Researcher: An arginine stands out from a helix in this site, on a face otherwise rich in aromatic side chains. The target is bacterial coenzyme PQQ synthesis protein D, or PqqD: MKKQSNFLDLVFDKNEKYRSETDSQGGVTIFVENKGFFNTIMQKFFKKPRFSQVHLEEFGSFIWPLIDGERNVQQIGIKVKEHFGDKAEPLYPRLVQYLKMLSGYSFVILKK

The starting design is a helical minibinder of 63 residues: DSRRFFLSAALDMISIMLLDPKMEREHRRILRRLKRIARRDLSKAEPVLDATIEFFEEIQRAQ

Folding the sequences together gives this model.
């Protein structure tokens, strides 16, 4: 049996470790705790906040709610194509790399 | 306007990578430069995204 690309069949969910908020414009912010001894010093002496905020741009803000533990990557791509049209091409290579990055930094976790 | 799409993806990837405490200082500097270039010149959005993806892939290979 010839091996197919399995990444499009994967289902991811948001990692519950990270809180996120969606504003009225649909913009998504993910909150990431600044941890460790060095960050404690930065917070105490340099007034660096306990949380860094990742303000997702248009692409990420659209995708983030679609990562729901039920849709696979291909189904996410269908929604992205419907919304952004041909402007998103090459869609699946870009979507795959974006999700690999989120997974690599544990913002999303593999469900199946 | 595919350039805005590329810019959007690139900015997210760079912002997330810059939160990595294990990121080397010189790589952080390159990522910040890429972010600035893309924000100031939309015609650079696709090259910036491509460079950012290559950067991420190199980091994955190095573990």

Modeller: Every structure and outcome here is a prediction, and none comes from measurement. Each mutant is built on the best design so far, and its swaps carry forward only if it improves on that design.

Researcher: Is F6R, in the binder's first helix, predicted to improve on the start?

Modeller: No, the two are roughly equal. The phenylalanine only grazes target E89 and R94. The arginine rests against R94, bringing two positive charges together, and binder D50 loses its salt bridge to R94. The added contact may offset those costs.

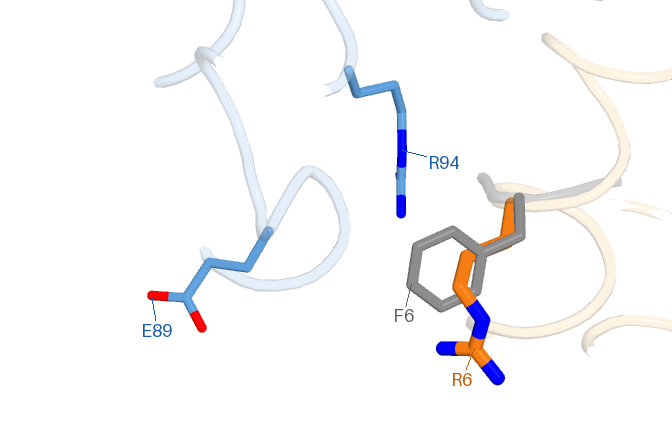
F6R near target E89 and R94, with the old side chain gray, the new one orange and target residues blue. Here and below, any dashes link polar atoms that lie close in one sampled model; the text goes by what most predictions agree on, which may be fewer bonds.

Researcher: How does A9I, a turn further along, fare?

Modeller: It fares far better in the predictions and becomes the best design so far. Alanine touches only target F59, whereas isoleucine reaches both F59 and R94. The larger, branched side chain probably fills space between the aromatic ring and the arginine's hydrocarbon stem.

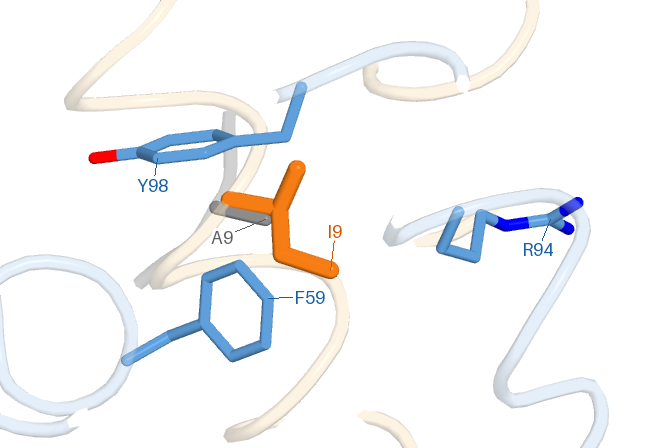
A9I with target F59, R94 and Y98.

Researcher: Weaker or stronger: the binder with F5D?

Modeller: Neither, as modelled. This first-helix phenylalanine lies against target F59, V80, F84, K87 and A88. Aspartate keeps F84, adds L91 and sits near the like charge of target E58, while binder F6 also picks up L91. The contacts don't explain why losing the ring costs so little.

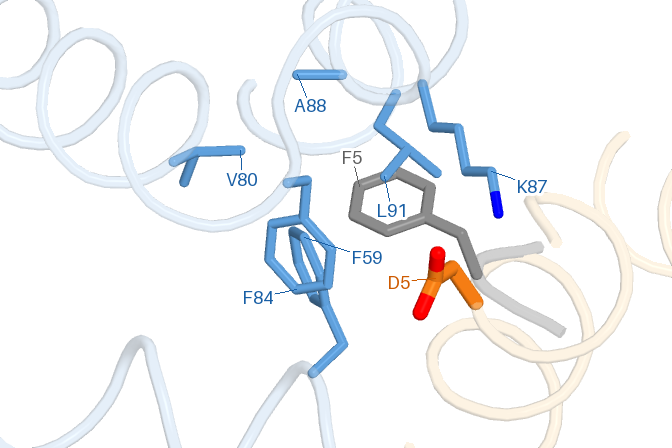
F5D among target F59, V80, F84, K87, A88 and L91.

Researcher: Does F56V, in the third helix, improve predicted binding?

Modeller: No, it is a regression. The phenylalanine spans target K100, M101 and Y105, but valine retains only M101. It seems too short to cover this stretch of the target's helix.

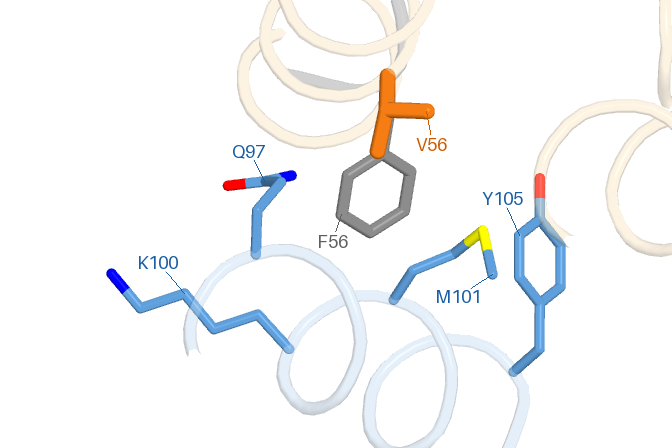
F56V with target Q97, K100, M101 and Y105.

Researcher: Is F56Y expected to beat the best design so far?

Modeller: No, it comes out about level. Tyrosine gives up target K100 but keeps M101 and Y105. Taken with the valine mutant, this suggests that a large ring matters more here than the K100 contact.

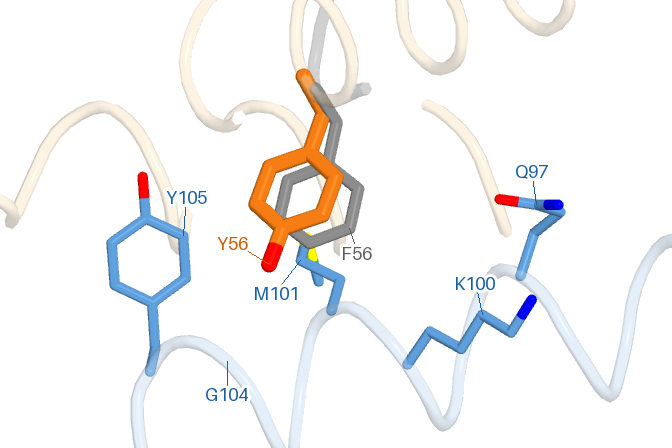
F56Y beside target K100, M101 and Y105.

Researcher: How does I53L fare, in the same helix?

Modeller: About equally, by prediction. Both isomers lean on target Q97, so the position of the branch appears to matter little. Elsewhere, binder M13 gains contact with target Y98, and binder D50 loses its salt bridge to target R94.

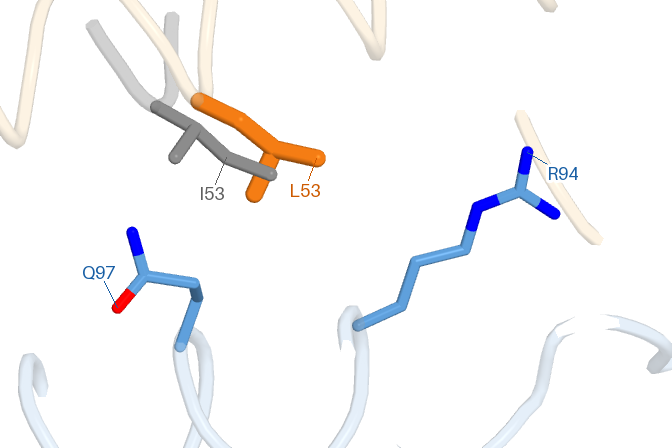
I53L with target R94 and Q97.

Researcher: Weaker or stronger with F5L/M13R, both in the first helix?

Modeller: Neither, in the computed comparison. Leucine retains the phenylalanine's partners except target V80. Arginine keeps the methionine's contact with target M101 and adds a hydrogen bond to the backbone of Q97, while binder S2 parts from target K87. The swaps may each be neutral, or they may cancel.

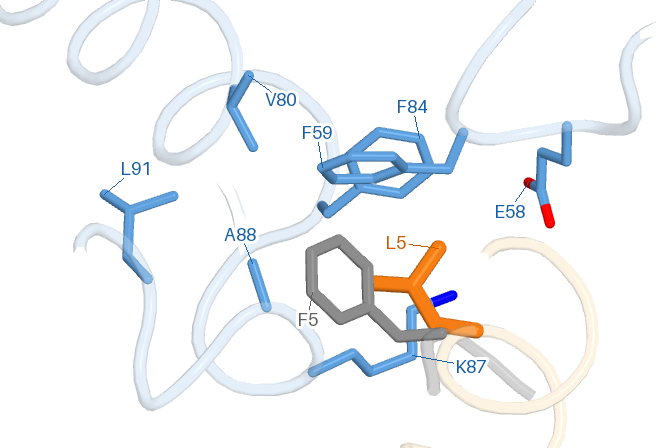
The F5L swap with target F59, V80, F84, K87 and A88.

Researcher: Does L11R represent an improvement?

Modeller: No, predicted binding is worse. This first-helix leucine rests on target E57, and arginine keeps that contact while adding a salt bridge. However, binder E46 and D50 lose their bridges to target R94, and binder S2 loses target K87. Those losses may outweigh the attractive local charge pair.

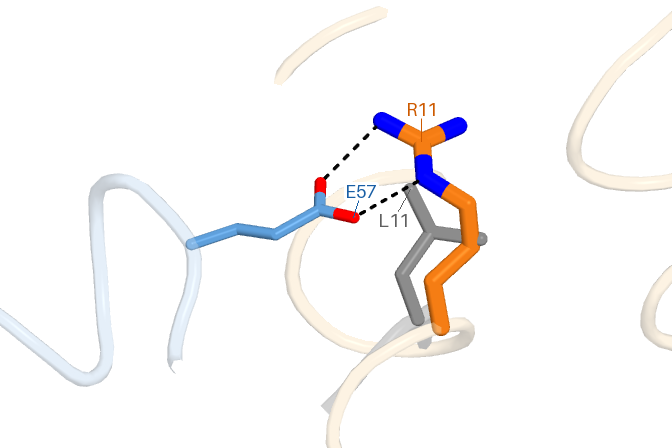
L11R beside target E57.

Researcher: Is L49S, in the third helix, predicted to be a step forward?

Modeller: No, a large step backward. Leucine lies against target R94, whereas the small, polar serine makes no lasting contact. The first helix's contacts shift too: binder I9 loses target F59, and binder R4 gains a salt bridge to target E58. The leucine plausibly helps seat the whole binder.

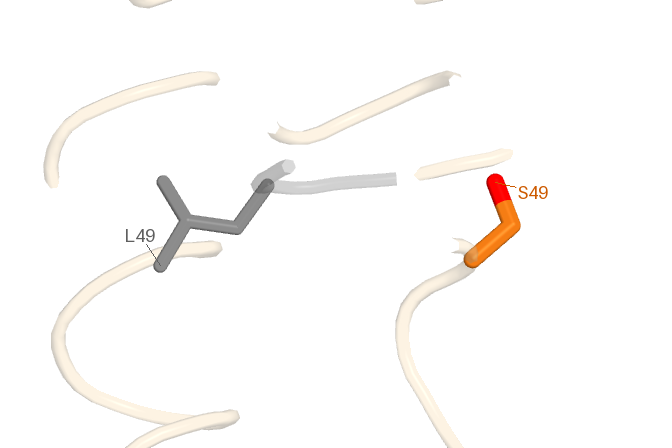
L49S, with the old binder laid onto the new pose and no target residue drawn.

Researcher: How does D12Q fare against the target?

Modeller: Far worse, according to the predictions. From the first helix, aspartate touches target L56, E57 and Y98, and hydrogen bonds to Y98 and the backbone of E57 and G60. Glutamine still touches L56 and Y98, but of those bonds keeps only the one to E57. Binder S8 also loses its bond to target E58's backbone. The longer side chain may fit poorly where this target loop enters a helix.

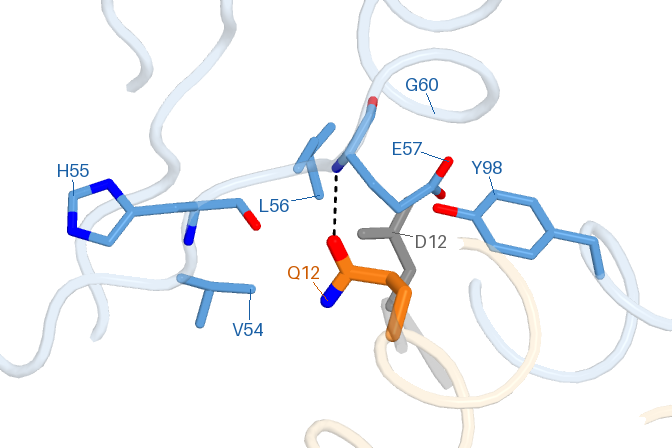
D12Q with target L56, E57, G60 and Y98.

Researcher: Weaker or stronger: the F6A mutant?

Modeller: Stronger, as predicted, so F6A joins A9I in the best design so far. The phenylalanine at this point touches target P90, while alanine merely brushes R94, and binder D50 loses its bridge to that arginine. The contacts don't explain the gain. Since arginine at position 6 makes little difference, shedding bulk may be what helps.

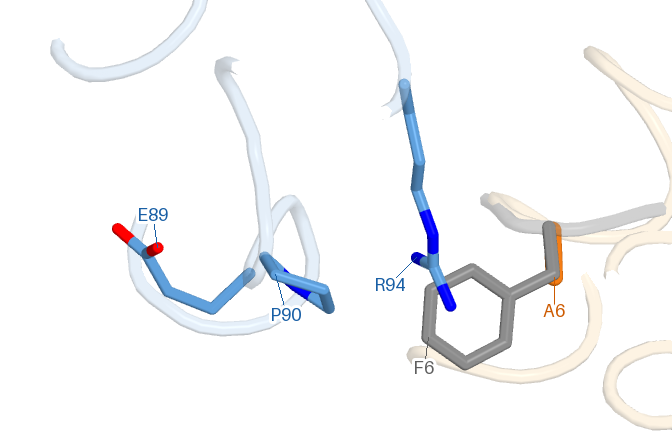
F6A near target E89, P90 and R94.

Researcher: Does I14M/L19S, in the first helix, improve binding?

Modeller: No, the prediction is a regression. Neither residue at position 14 has a steady target partner. Binder L19 covers target V32 and V54, both on strands, while serine only skims V54 and F107. Binder D20 also loses its hydrogen bond to target Y105. Uncovering the valines is the likelier cause, though neither swap appears alone.

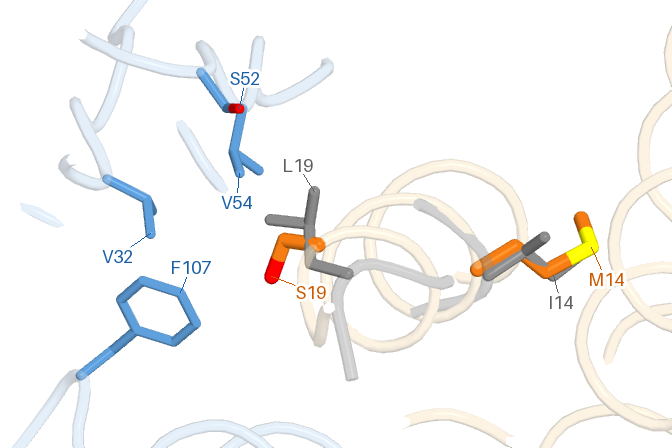
I14M/L19S with target V32, S52, V54 and F107.

Researcher: Is L19Q/I53K predicted to improve on the best design so far?

Modeller: No, it falls far behind. Glutamine keeps target V54 but loses V32, and lysine touches target Q97 as isoleucine does. Hydrogen bonds from binder D20 to target Y105 and from binder E57 to target Q97 disappear. Both swaps replace a hydrophobic side chain with a polar one, and either could be responsible.

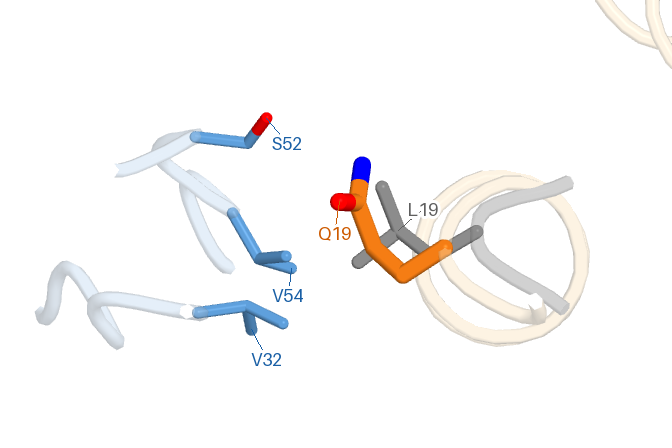
The L19Q swap with target V32, S52 and V54.

Researcher: How does M17Y fare, late in the first helix?

Modeller: It is predicted to fare worse. Methionine touches target Y105, and tyrosine adds M101, but binder E57 loses its hydrogen bond to target Q97. The rigid ring may be harder to accommodate than a flexible chain, despite the extra contact.

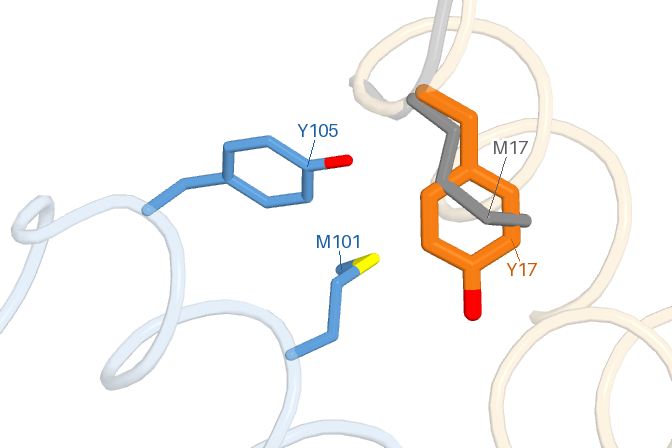
M17Y beside target M101 and Y105.

Researcher: Weaker or stronger with E46Q, in the third helix?

Modeller: Weaker, as computed. Glutamate has only a glancing contact with target R94 in this design, while glutamine hydrogen bonds to it. The contacts don't account for the decline, although removing a negative charge could reduce longer-range attraction to the arginine.

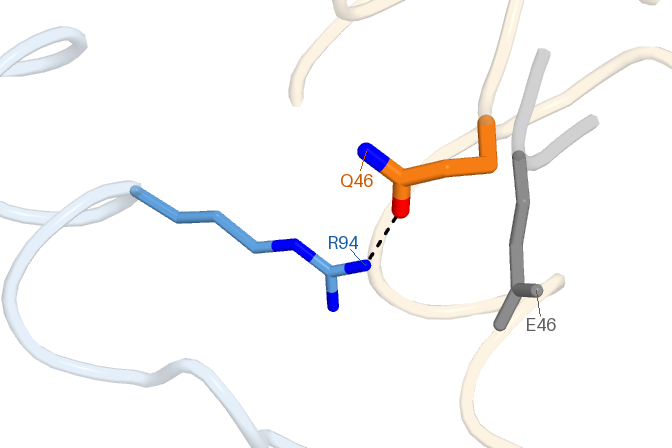
E46Q beside target R94.

Researcher: Does D12P/E57I represent an improvement?

Modeller: Yes, a predicted improvement, and both swaps carry forward. Proline sits against target L56 and E57, giving up the aspartate's hydrogen bonds and Y98 contact but removing a negative charge beside target E57. In the third helix, binder I57 still touches target Q97, without the glutamate's hydrogen bond. Binder S8 settles against target E57 and E58, and binder I53 reaches target R94. A compact fit and less repulsion may help, even though proline usually strains a helix, but neither swap can be credited alone.

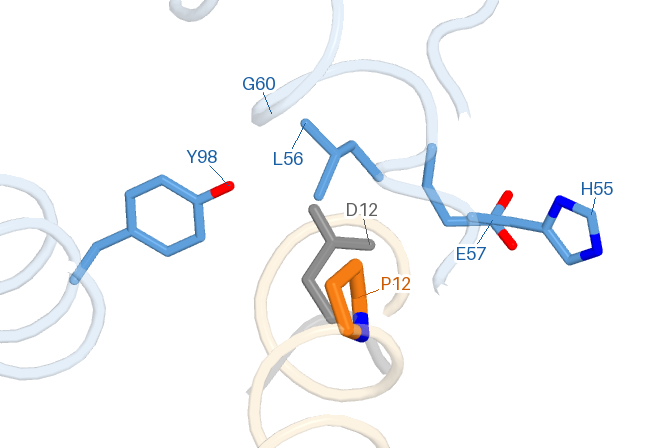
The D12P swap with target H55, L56, E57, G60 and Y98.

Researcher: Is D1F, at the binder's amino terminus, expected to be an improvement?

Modeller: No, it is a large setback. Aspartate hardly reaches target K87. Phenylalanine lies against it, while binder S2 loses its own contact there. Binder I9 gains target Y98 and binder E46 bridges to target R94, so the contacts offer no clear explanation. An acidic residue may suit both the nearby lysine and the start of the helix.

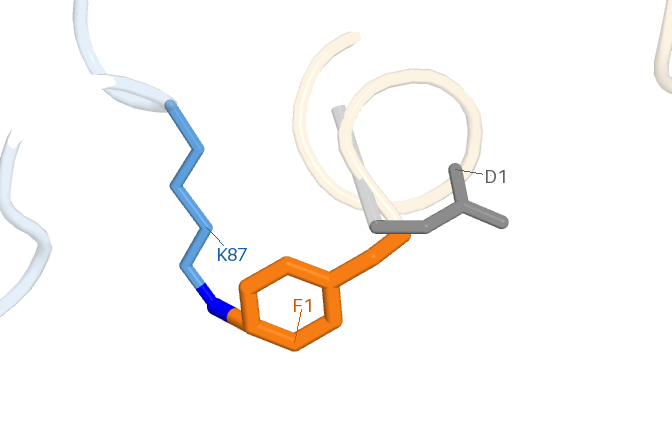
D1F beside target K87.

Researcher: How does D20K/L49K fare?

Modeller: Far worse in the predictions. Binder D20, in the loop after the first helix, touches and hydrogen bonds to target Y105, while binder L49 rests on target R94. The mutant cannot be placed reliably, so its contacts are unknown. Lysine at 49 might repel R94, and L49S already shows that position to be sensitive, but D20K could contribute too.

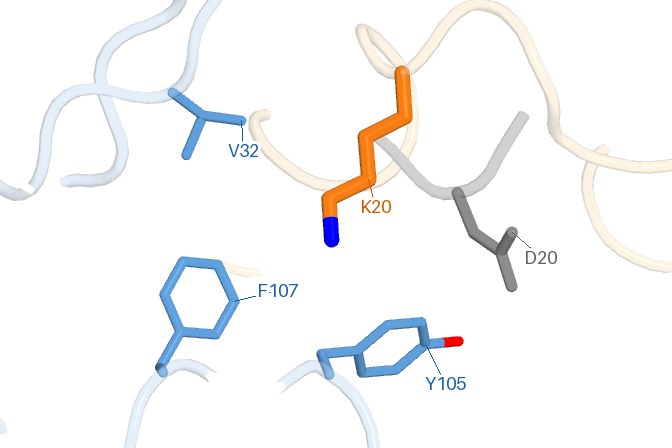
The D20K swap laid onto the earlier design's pose, with target V32, Y105 and F107.

Researcher: Which design is best overall?

Modeller: The one carrying F6A/A9I/D12P/E57I, which has a confidently modelled interface and is predicted to be far better than the start: DSRRFALSIALPMISIMLLDPKMEREHRRILRRLKRIARRDLSKAEPVLDATIEFFIEIQRAQ

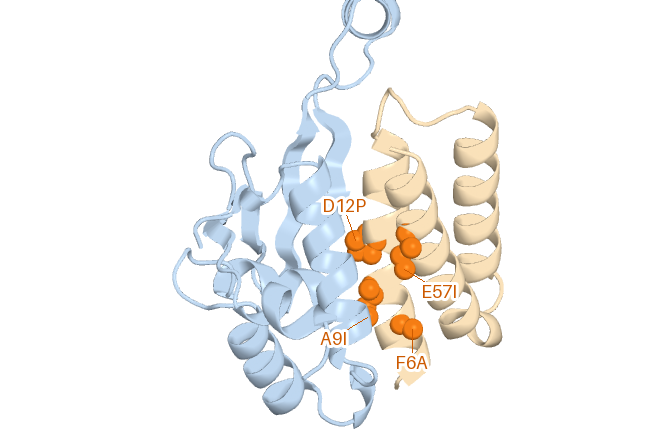
The whole final complex, with the target pale blue, the binder pale orange and the F6A/A9I/D12P/E57I side chains as orange spheres.

Researcher: What does this target want from a binder?

Modeller: The predictions favor hydrophobic contact from the first and third helices. That means isoleucine at binder position 9 against target F59 and R94, leucine at 49 against R94, and an aromatic ring at 56 over target M101. They prefer methionine to tyrosine at 17, beside target Y105, and probably leucine at 19 on the target's strands, though that evidence comes from paired swaps. Alanine suits position 6, and acidic residues suit 1 and 46. Position 12 appears to need something compact, either aspartate or, better still, proline paired with isoleucine at binder position 57.

Binder position 5 tolerates quite different side chains, and 53 accepts leucine. The predictions argue against serine at 49, valine at 56, glutamine at 12 or 46, arginine at 11 and phenylalanine at 1, and less certainly against polar residues at 19. They also caution that a new salt bridge, hydrogen bond or ring contact can accompany a worse design, so each is best judged together with what changes across the rest of the interface.